# Fitting a nanobody to a UPF0033 domain

The surface our nanobody covers is mostly helical: a hydrophobic patch with a loop proline beside it, bordered by three lysines and an aspartate. It belongs to a UPF0033 domain-containing protein from Pseudomonadota.

Here is the target: MADLTIDAKGTNCPIPILKAKKAITTLPKGAVLEILATDPGALPDFQAFCRSTGNTLLEHEETAGTYRFLIKHTSA

And here is the starting nanobody: QLQLVESGGGLVQAGGSLRLSCTASGSTEAMGWFRQGPGKEREFVAYIAIRYDFIYYADSVKGRFTISRDNAKNTLYLQMNSLKSEDTAVYYCAALESYDSNELVWGKGTRVTVSS

This is the structural model for those sequences.
Amino acid sequence: MADLTIDAKGTNCPIPILKAKKAITTLPKGAVLEILATDPGALPDFQAFCRSTGNTLLEHEETAGTYRFLIKHTSA
Amino acid sequence: QLQLVESGGGLVQAGGSLRLSCTASGSTEAMGWFRQGPGKEREFVAYIAIRYDFIYYADSVKGRFTISRDNAKNTLYLQMNSLKSEDTAVYYCAALESYDSNELVWGKGTRVTVSS
Repeated sequence: MADLTIDAKGTNCPIPILKAKKAITTLPKGAVLEILATDPGALPDFQAFCRSTGNTLLEHEETAGTYRFLIKHTSA
Repeated sequence: QLQLVESGGGLVQAGGSLRLSCTASGSTEAMGWFRQGPGKEREFVAYIAIRYDFIYYADSVKGRFTISRDNAKNTLYLQMNSLKSEDTAVYYCAALESYDSNELVWGKGTRVTVSS
């Protein structure tokens, strides 16, 4: 269950990442952010985002060109 | 309307260094660099989210390129070290005016050529 959902469908790199960074900064640690994106590069981008920021990619899925990511705020 | 003016492109030998600059005519929430090599699609290089102290690099340039910003001059920099022939491209400054925006504002680009 996500504490916040951000719709970044129809945008391209780096916009989904930037929206996610703003959103997760507004959430308390341990909260879960959901991001929706259609950029084909979104999966590797969000994997790199989580590695570099210390946030946790809990799950991801793709359905008909829409990617959904669940990211837990675990950054310091 | 926001305008972005790039400078600093040129010819440089492999292994060399070059610094690009981009001056914005107004306020931005984020600024960054893209590049387009010969016969290739435009690709992301690096971005900085100004208010959140977040910097993000493409894997291909991580460790070699450093993005930075001088807030007083409203100027974005890209320090490019250990340049390779694969870095040859037109480099574009890009900016996000608002987090509500779904489009970047683009500069006209500056050409970087890395010779072997």

We number each chain sequentially, without an antibody scheme. All structures and binding effects here are computed, not measured, and reflect a model's assessment of the predicted interface.

At the start, binder Phe34, Phe44 and Tyr47 gather around target Pro14. Binder Phe54 lies against target Ile17, Lys21, Phe49 and Thr53, while binder Tyr99 covers target Leu18 and Lys22. Each variant is compared with the baseline, the best design so far.

## Asp100Gln/Ser101Phe/Asn102Gln

We begin with Asp100Gln/Ser101Phe/Asn102Gln, a poorer predicted binder. In the baseline, binder Ser101 makes a backbone hydrogen bond to target Lys19, and binder Asn102 rests on target Thr11. The variant cannot be placed reliably. A bulky phenylalanine may disturb this loop, but we cannot separate the three substitutions.

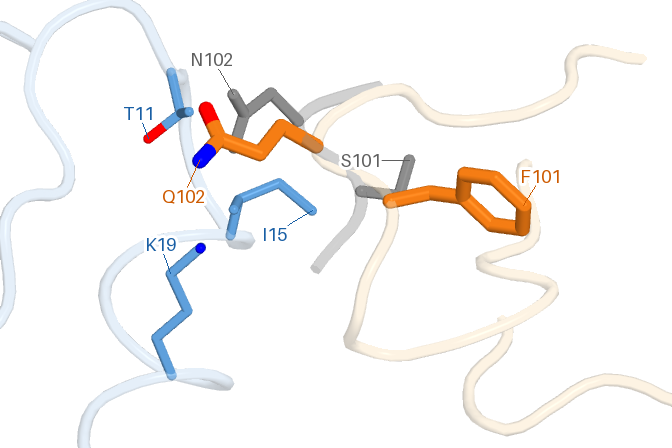
Asn102Gln and Ser101Phe near target Thr11, Ile15 and Lys19, with old side chains gray, new ones orange and target residues blue. Here and below, any dashes link polar atoms that lie close in one sampled model; the description keeps to bonds found in a majority of the models.

## Phe54Ser/Tyr99Glu/Asn102Tyr

Phe54Ser/Tyr99Glu/Asn102Tyr gives a much poorer predicted binder. It removes two aromatic rings that cover target Ile17, Leu18 and Phe49, and enlarges the residue next to target Thr11. No dependable arrangement emerges, plausibly because serine and glutamate cannot replace that hydrophobic cover.

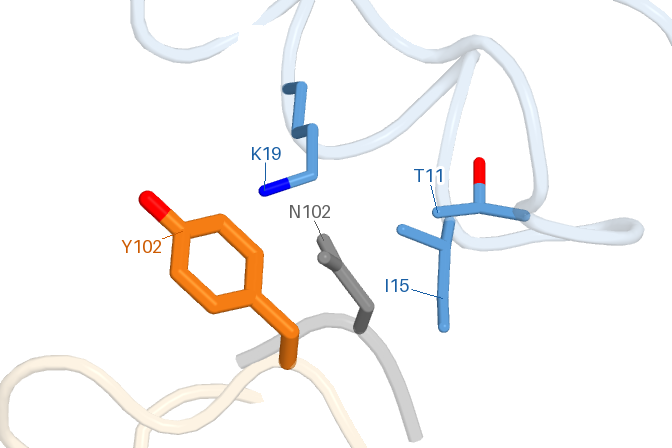
Asn102Tyr, overlaid on the earlier pose, with target Thr11, Ile15 and Lys19.

## Phe54Glu/Asn102His

With Phe54Glu/Asn102His, we get a poorer predicted binder. Its position on the target is uncertain. Putting a carboxylate where the ring meets target Ile17 and Phe49 is probably costly, though the histidine may also disturb the contact with target Thr11.

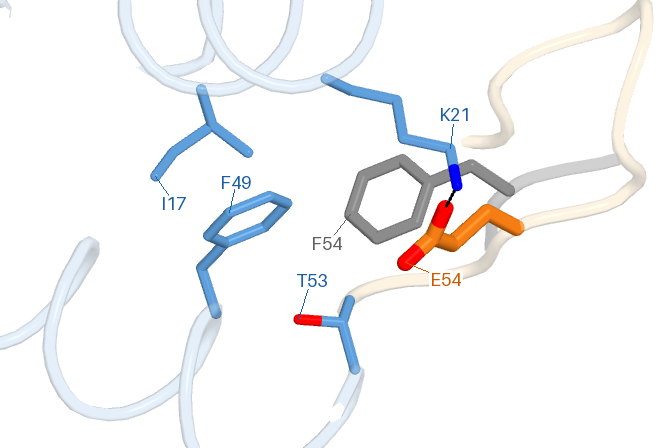
Phe54Glu among target Ile17, Lys21, Phe49 and Thr53.

## Tyr56Trp

The single substitution Tyr56Trp makes a better predicted binder. The tyrosine touches target Ile17 and hydrogen-bonds to Asp45; the tryptophan instead leans on target Phe49. The larger aromatic surface seems to outweigh the lost hydrogen bond, and Trp56 enters the baseline.

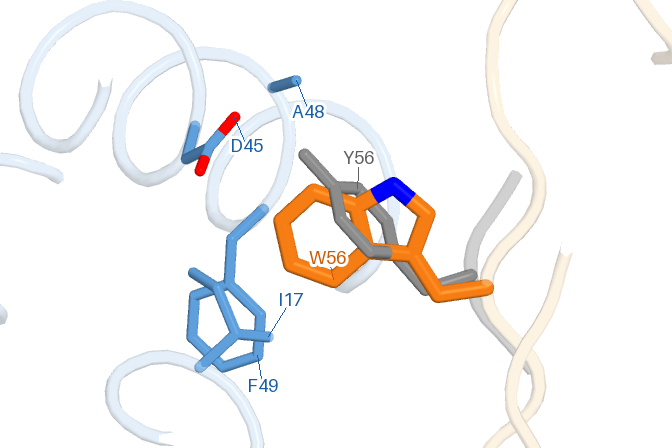
Tyr56Trp with target Ile17, Asp45, Ala48 and Phe49.

## Trp56Lys/Asp100Gln/Glu103Asp

Next comes Trp56Lys/Asp100Gln/Glu103Asp, a far poorer predicted binder. The ring against target Phe49 is gone, and the model finds no convincing placement. Binder residues 100 and 103 only graze the target beforehand, so we might suspect the lost ring, although this variant does not isolate it.

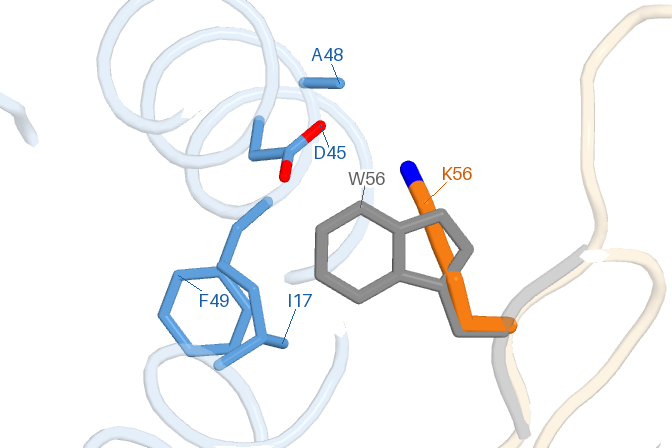
Trp56Lys, superimposed on the earlier pose, with target Ile17, Asp45, Ala48 and Phe49.

## Tyr52Lys/Leu96Val/Ser101Asp

Tyr52Lys/Leu96Val/Ser101Asp comes out as a poorer predicted binder. Binder Tyr52 lies along target Lys21, Lys22 and Thr25, whereas lysine finds no lasting contact, perhaps repelled by like charges. The shorter valine only brushes target Ile15, and position 101 loses its backbone hydrogen bond to target Lys19. A new salt bridge from binder Asp53 to target Lys21 apparently cannot compensate.

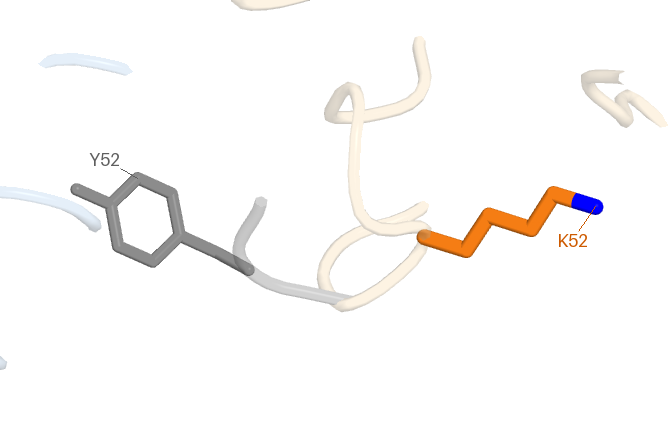
Tyr52Lys, with the old binder overlaid on the new pose and no target residue near enough to draw.

## Tyr52Asp/Trp56Lys

Pairing the substitutions Tyr52Asp/Trp56Lys yields a poorer predicted binder. Both form salt bridges, binder Asp52 with target Lys21 and binder Lys56 with target Asp45. But both aromatic contacts disappear. Charges must shed water to pair up, and in this setting the bridges may not repay the lost packing.

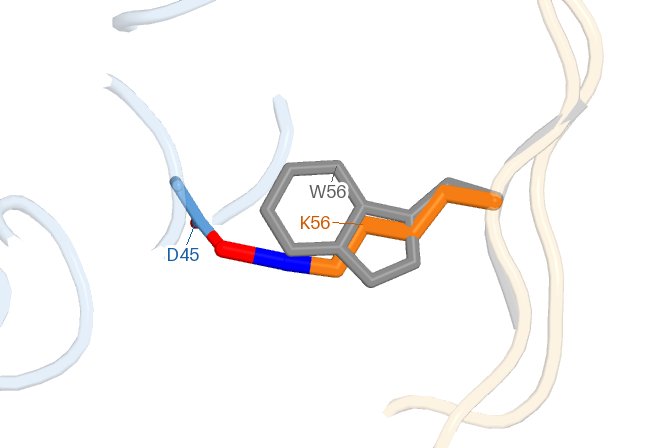
Trp56Lys and target Asp45, with the old binder overlaid on the new pose.

## Arg51Ile/Asp100Gln

Arg51Ile/Asp100Gln is a poorer predicted binder than the baseline. Neither side chain at binder position 51 holds a contact, and binder Gln100 only skims target Lys19 and Lys22. Elsewhere, binder Leu96 loses its packing against target Ile15, so the cost may be indirect.

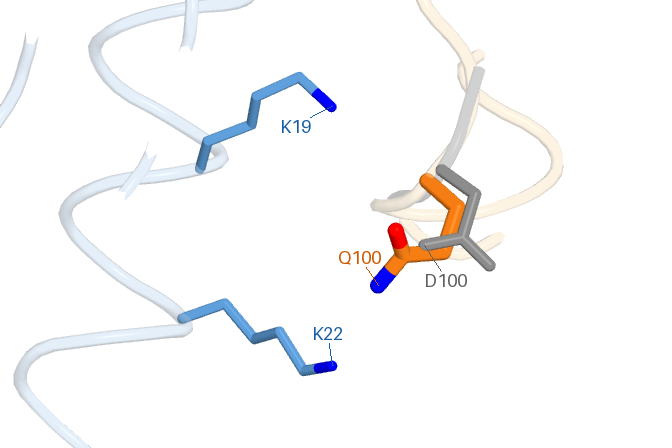
Asp100Gln beside target Lys19 and Lys22.

## Ala30Trp/Trp56Asn

From Ala30Trp/Trp56Asn we get a much poorer predicted binder. There is no trustworthy pose to inspect. Tryptophan may crowd the spot where the small alanine meets target Leu18, while asparagine offers target Phe49 little hydrophobic surface.

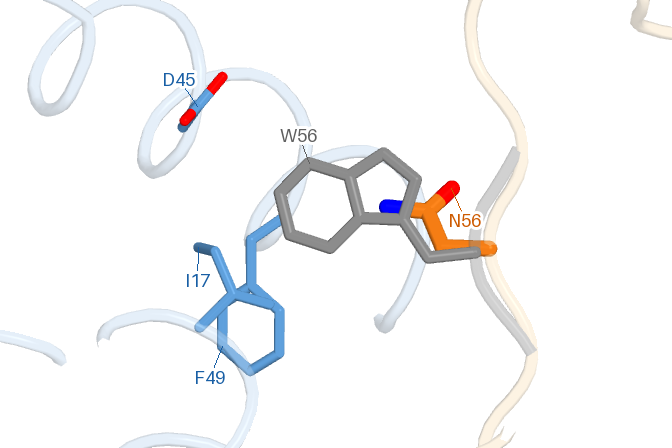
Trp56Asn, placed on the earlier pose, with target Ile17, Asp45 and Phe49.

## Arg51Ile/Tyr52Asp/Glu103Asp

Now take Arg51Ile/Tyr52Asp/Glu103Asp, a better predicted binder. Binder Asp52 forms a salt bridge with target Lys21, and binder Ile51 takes over the tyrosine's contacts with target Lys22 and Thr25. Binder residue 103 still hardly reaches target Ile15.

Notice that Ile51 and Asp52 each appear separately in an earlier, poorer variant. Together they seem to divide the work, one supplying packing and the other charge. We carry all three substitutions forward.

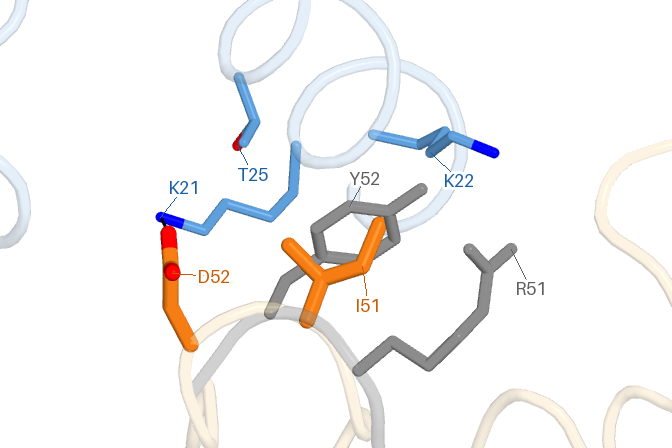
Tyr52Asp and Arg51Ile with target Lys21, Lys22 and Thr25.

## Phe54Lys/Tyr99Asp

Phe54Lys/Tyr99Asp leaves us with a far poorer predicted binder. Charged groups replace the rings on target Ile17, Phe49 and Leu18, and the docking becomes unreliable. Even with target lysines near binder position 99, these sites appear to need nonpolar bulk.

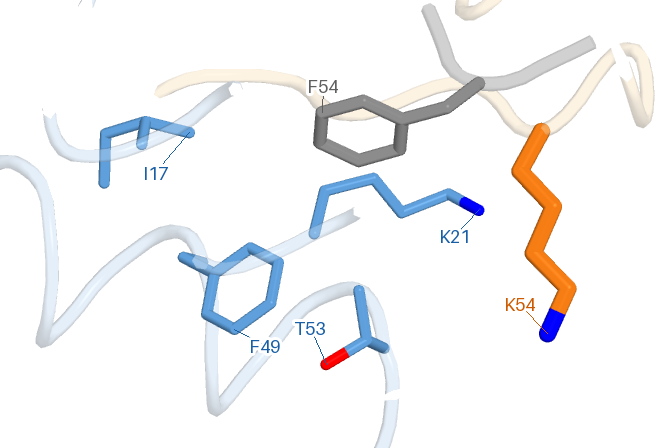
Phe54Lys among target Ile17, Lys21, Phe49 and Thr53.

## Tyr47Met/Asp100Gln

With Tyr47Met/Asp100Gln, the nanobody becomes a better predicted binder. Methionine touches target Pro14 and Leu18 just as tyrosine does, and binder residue 100 stays at the fringe of target Lys19. The contacts do not explain the gain, though a flexible side chain may fit more comfortably. Both substitutions join the baseline.

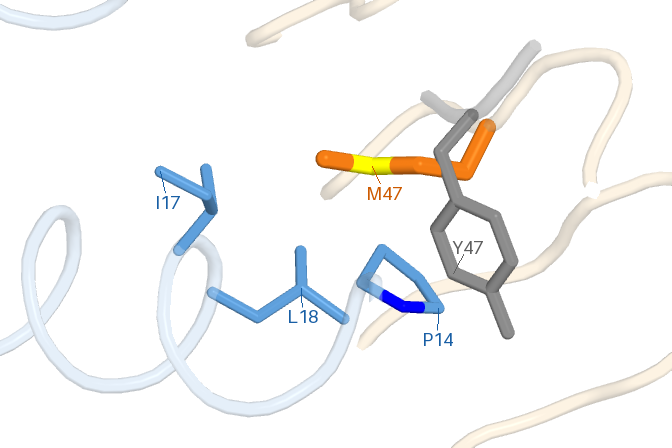
Tyr47Met with target Pro14, Ile17 and Leu18.

## Phe54Tyr/Leu96Ile

The variant Phe54Tyr/Leu96Ile is a much poorer predicted binder. The tyrosine hydrogen-bonds to target Ser52 and reaches Thr53 but leaves Ile17; binder residue 96 stays on target Leu18. Elsewhere, binder Phe44 loses target Pro14, binder Ile51 loses target Thr25, and binder Trp56 trades target Ala48 for Leu18. Two chemically modest changes seem to shift the whole interface.

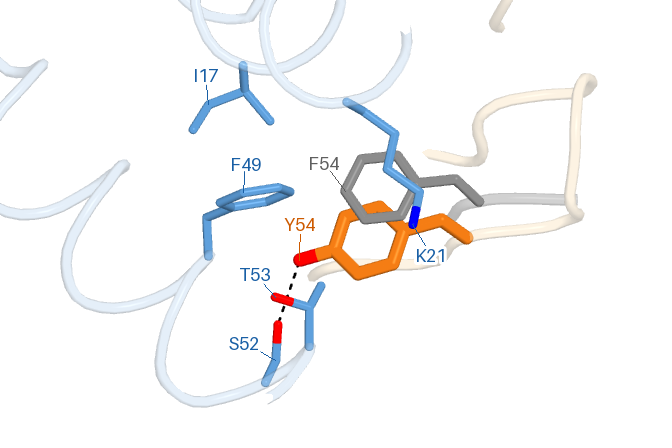
Phe54Tyr with target Ile17, Lys21, Phe49, Ser52 and Thr53.

## Ile50Trp/Trp56Lys

Ile50Trp/Trp56Lys produces a better predicted binder and becomes the baseline. Binder position 56 exchanges packing against target Ala48 and Phe49 for a salt bridge with Asp45. Binder position 50 has no stable target contact before or after. Since Lys56 also occurs in two poorer variants, its value probably depends on its surroundings, perhaps including Trp50, but the contacts do not show how.

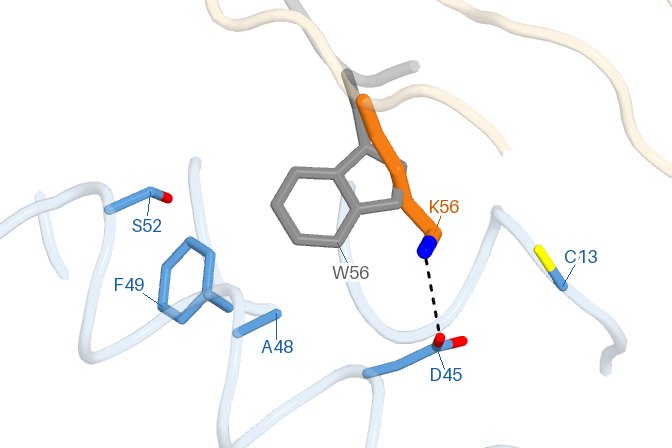
Trp56Lys with target Cys13, Asp45, Ala48, Phe49 and Ser52.

## Met47Tyr

The reversal Met47Tyr gives a far poorer predicted binder. Tyrosine still meets target Pro14 and Leu18, but binder Phe44 comes off that proline, suggesting that the rigid ring crowds its neighbor. This single substitution isolates the value of methionine in this background, and Met47 stays.

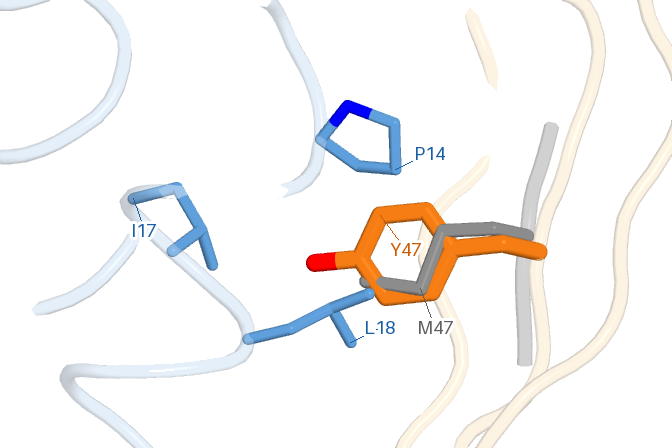
Met47Tyr with target Pro14, Ile17 and Leu18.

## Asp103Glu

The reversal Asp103Glu gives about as good a predicted binder as the baseline. Either acid only grazes target Ile15, so the extra length seems to matter little. The baseline keeps Asp103.

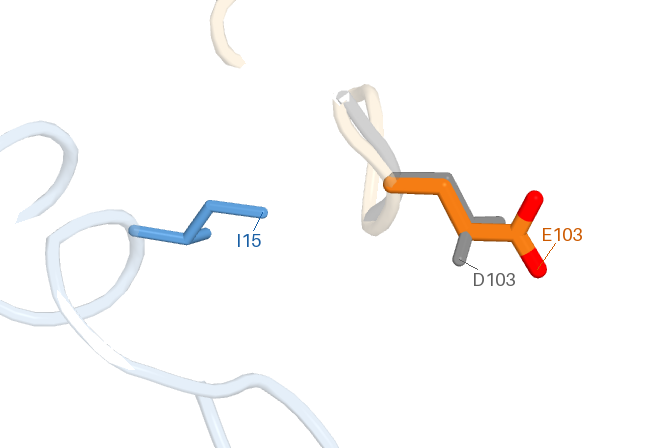
Asp103Glu beside target Ile15.

## The accumulated substitutions

The best design overall, a far better predicted binder than the start, carries Tyr47Met/Ile50Trp/Arg51Ile/Tyr52Asp/Tyr56Lys/Asp100Gln/Glu103Asp and has a confidently modelled interface.

Here is its sequence: QLQLVESGGGLVQAGGSLRLSCTASGSTEAMGWFRQGPGKEREFVAMIAWIDDFIKYADSVKGRFTISRDNAKNTLYLQMNSLKSEDTAVYYCAALESYQSNDLVWGKGTRVTVSS

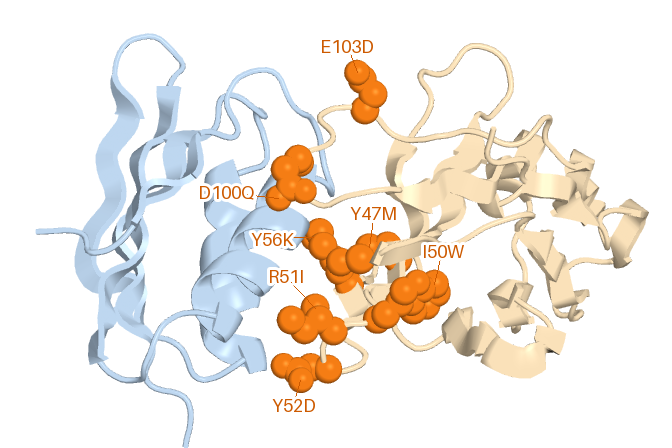
The whole final complex, with the target pale blue, the binder pale orange and side chains that differ from the start as orange spheres.

So what does this target want? The predictions favor a closely fitted hydrophobic center: binder Phe34, Phe44 and a flexible Met47 around target Pro14, with binder Ala30, Leu96, Tyr99 and Leu104 covering target Ile15 and Leu18. They favor keeping binder Phe54 against target Ile17 and Phe49. Every variant replacing it fares worse, although none changes it alone.

Around that center, they favor complementary charges with suitable neighbors. Binder Asp52 pairs with target Lys21 while binder Ile51 supplies the packing, and binder Lys56 pairs with target Asp45, an improvement seen only alongside Trp50 in the later background. Binder Tyr99, Ser101 and Asn102 hold target Lys19 through hydrogen bonds.

The predictions argue against returning tyrosine to binder position 47 and, less directly, against facing the target's lysines with a positive charge or trading aromatic packing for salt bridges alone.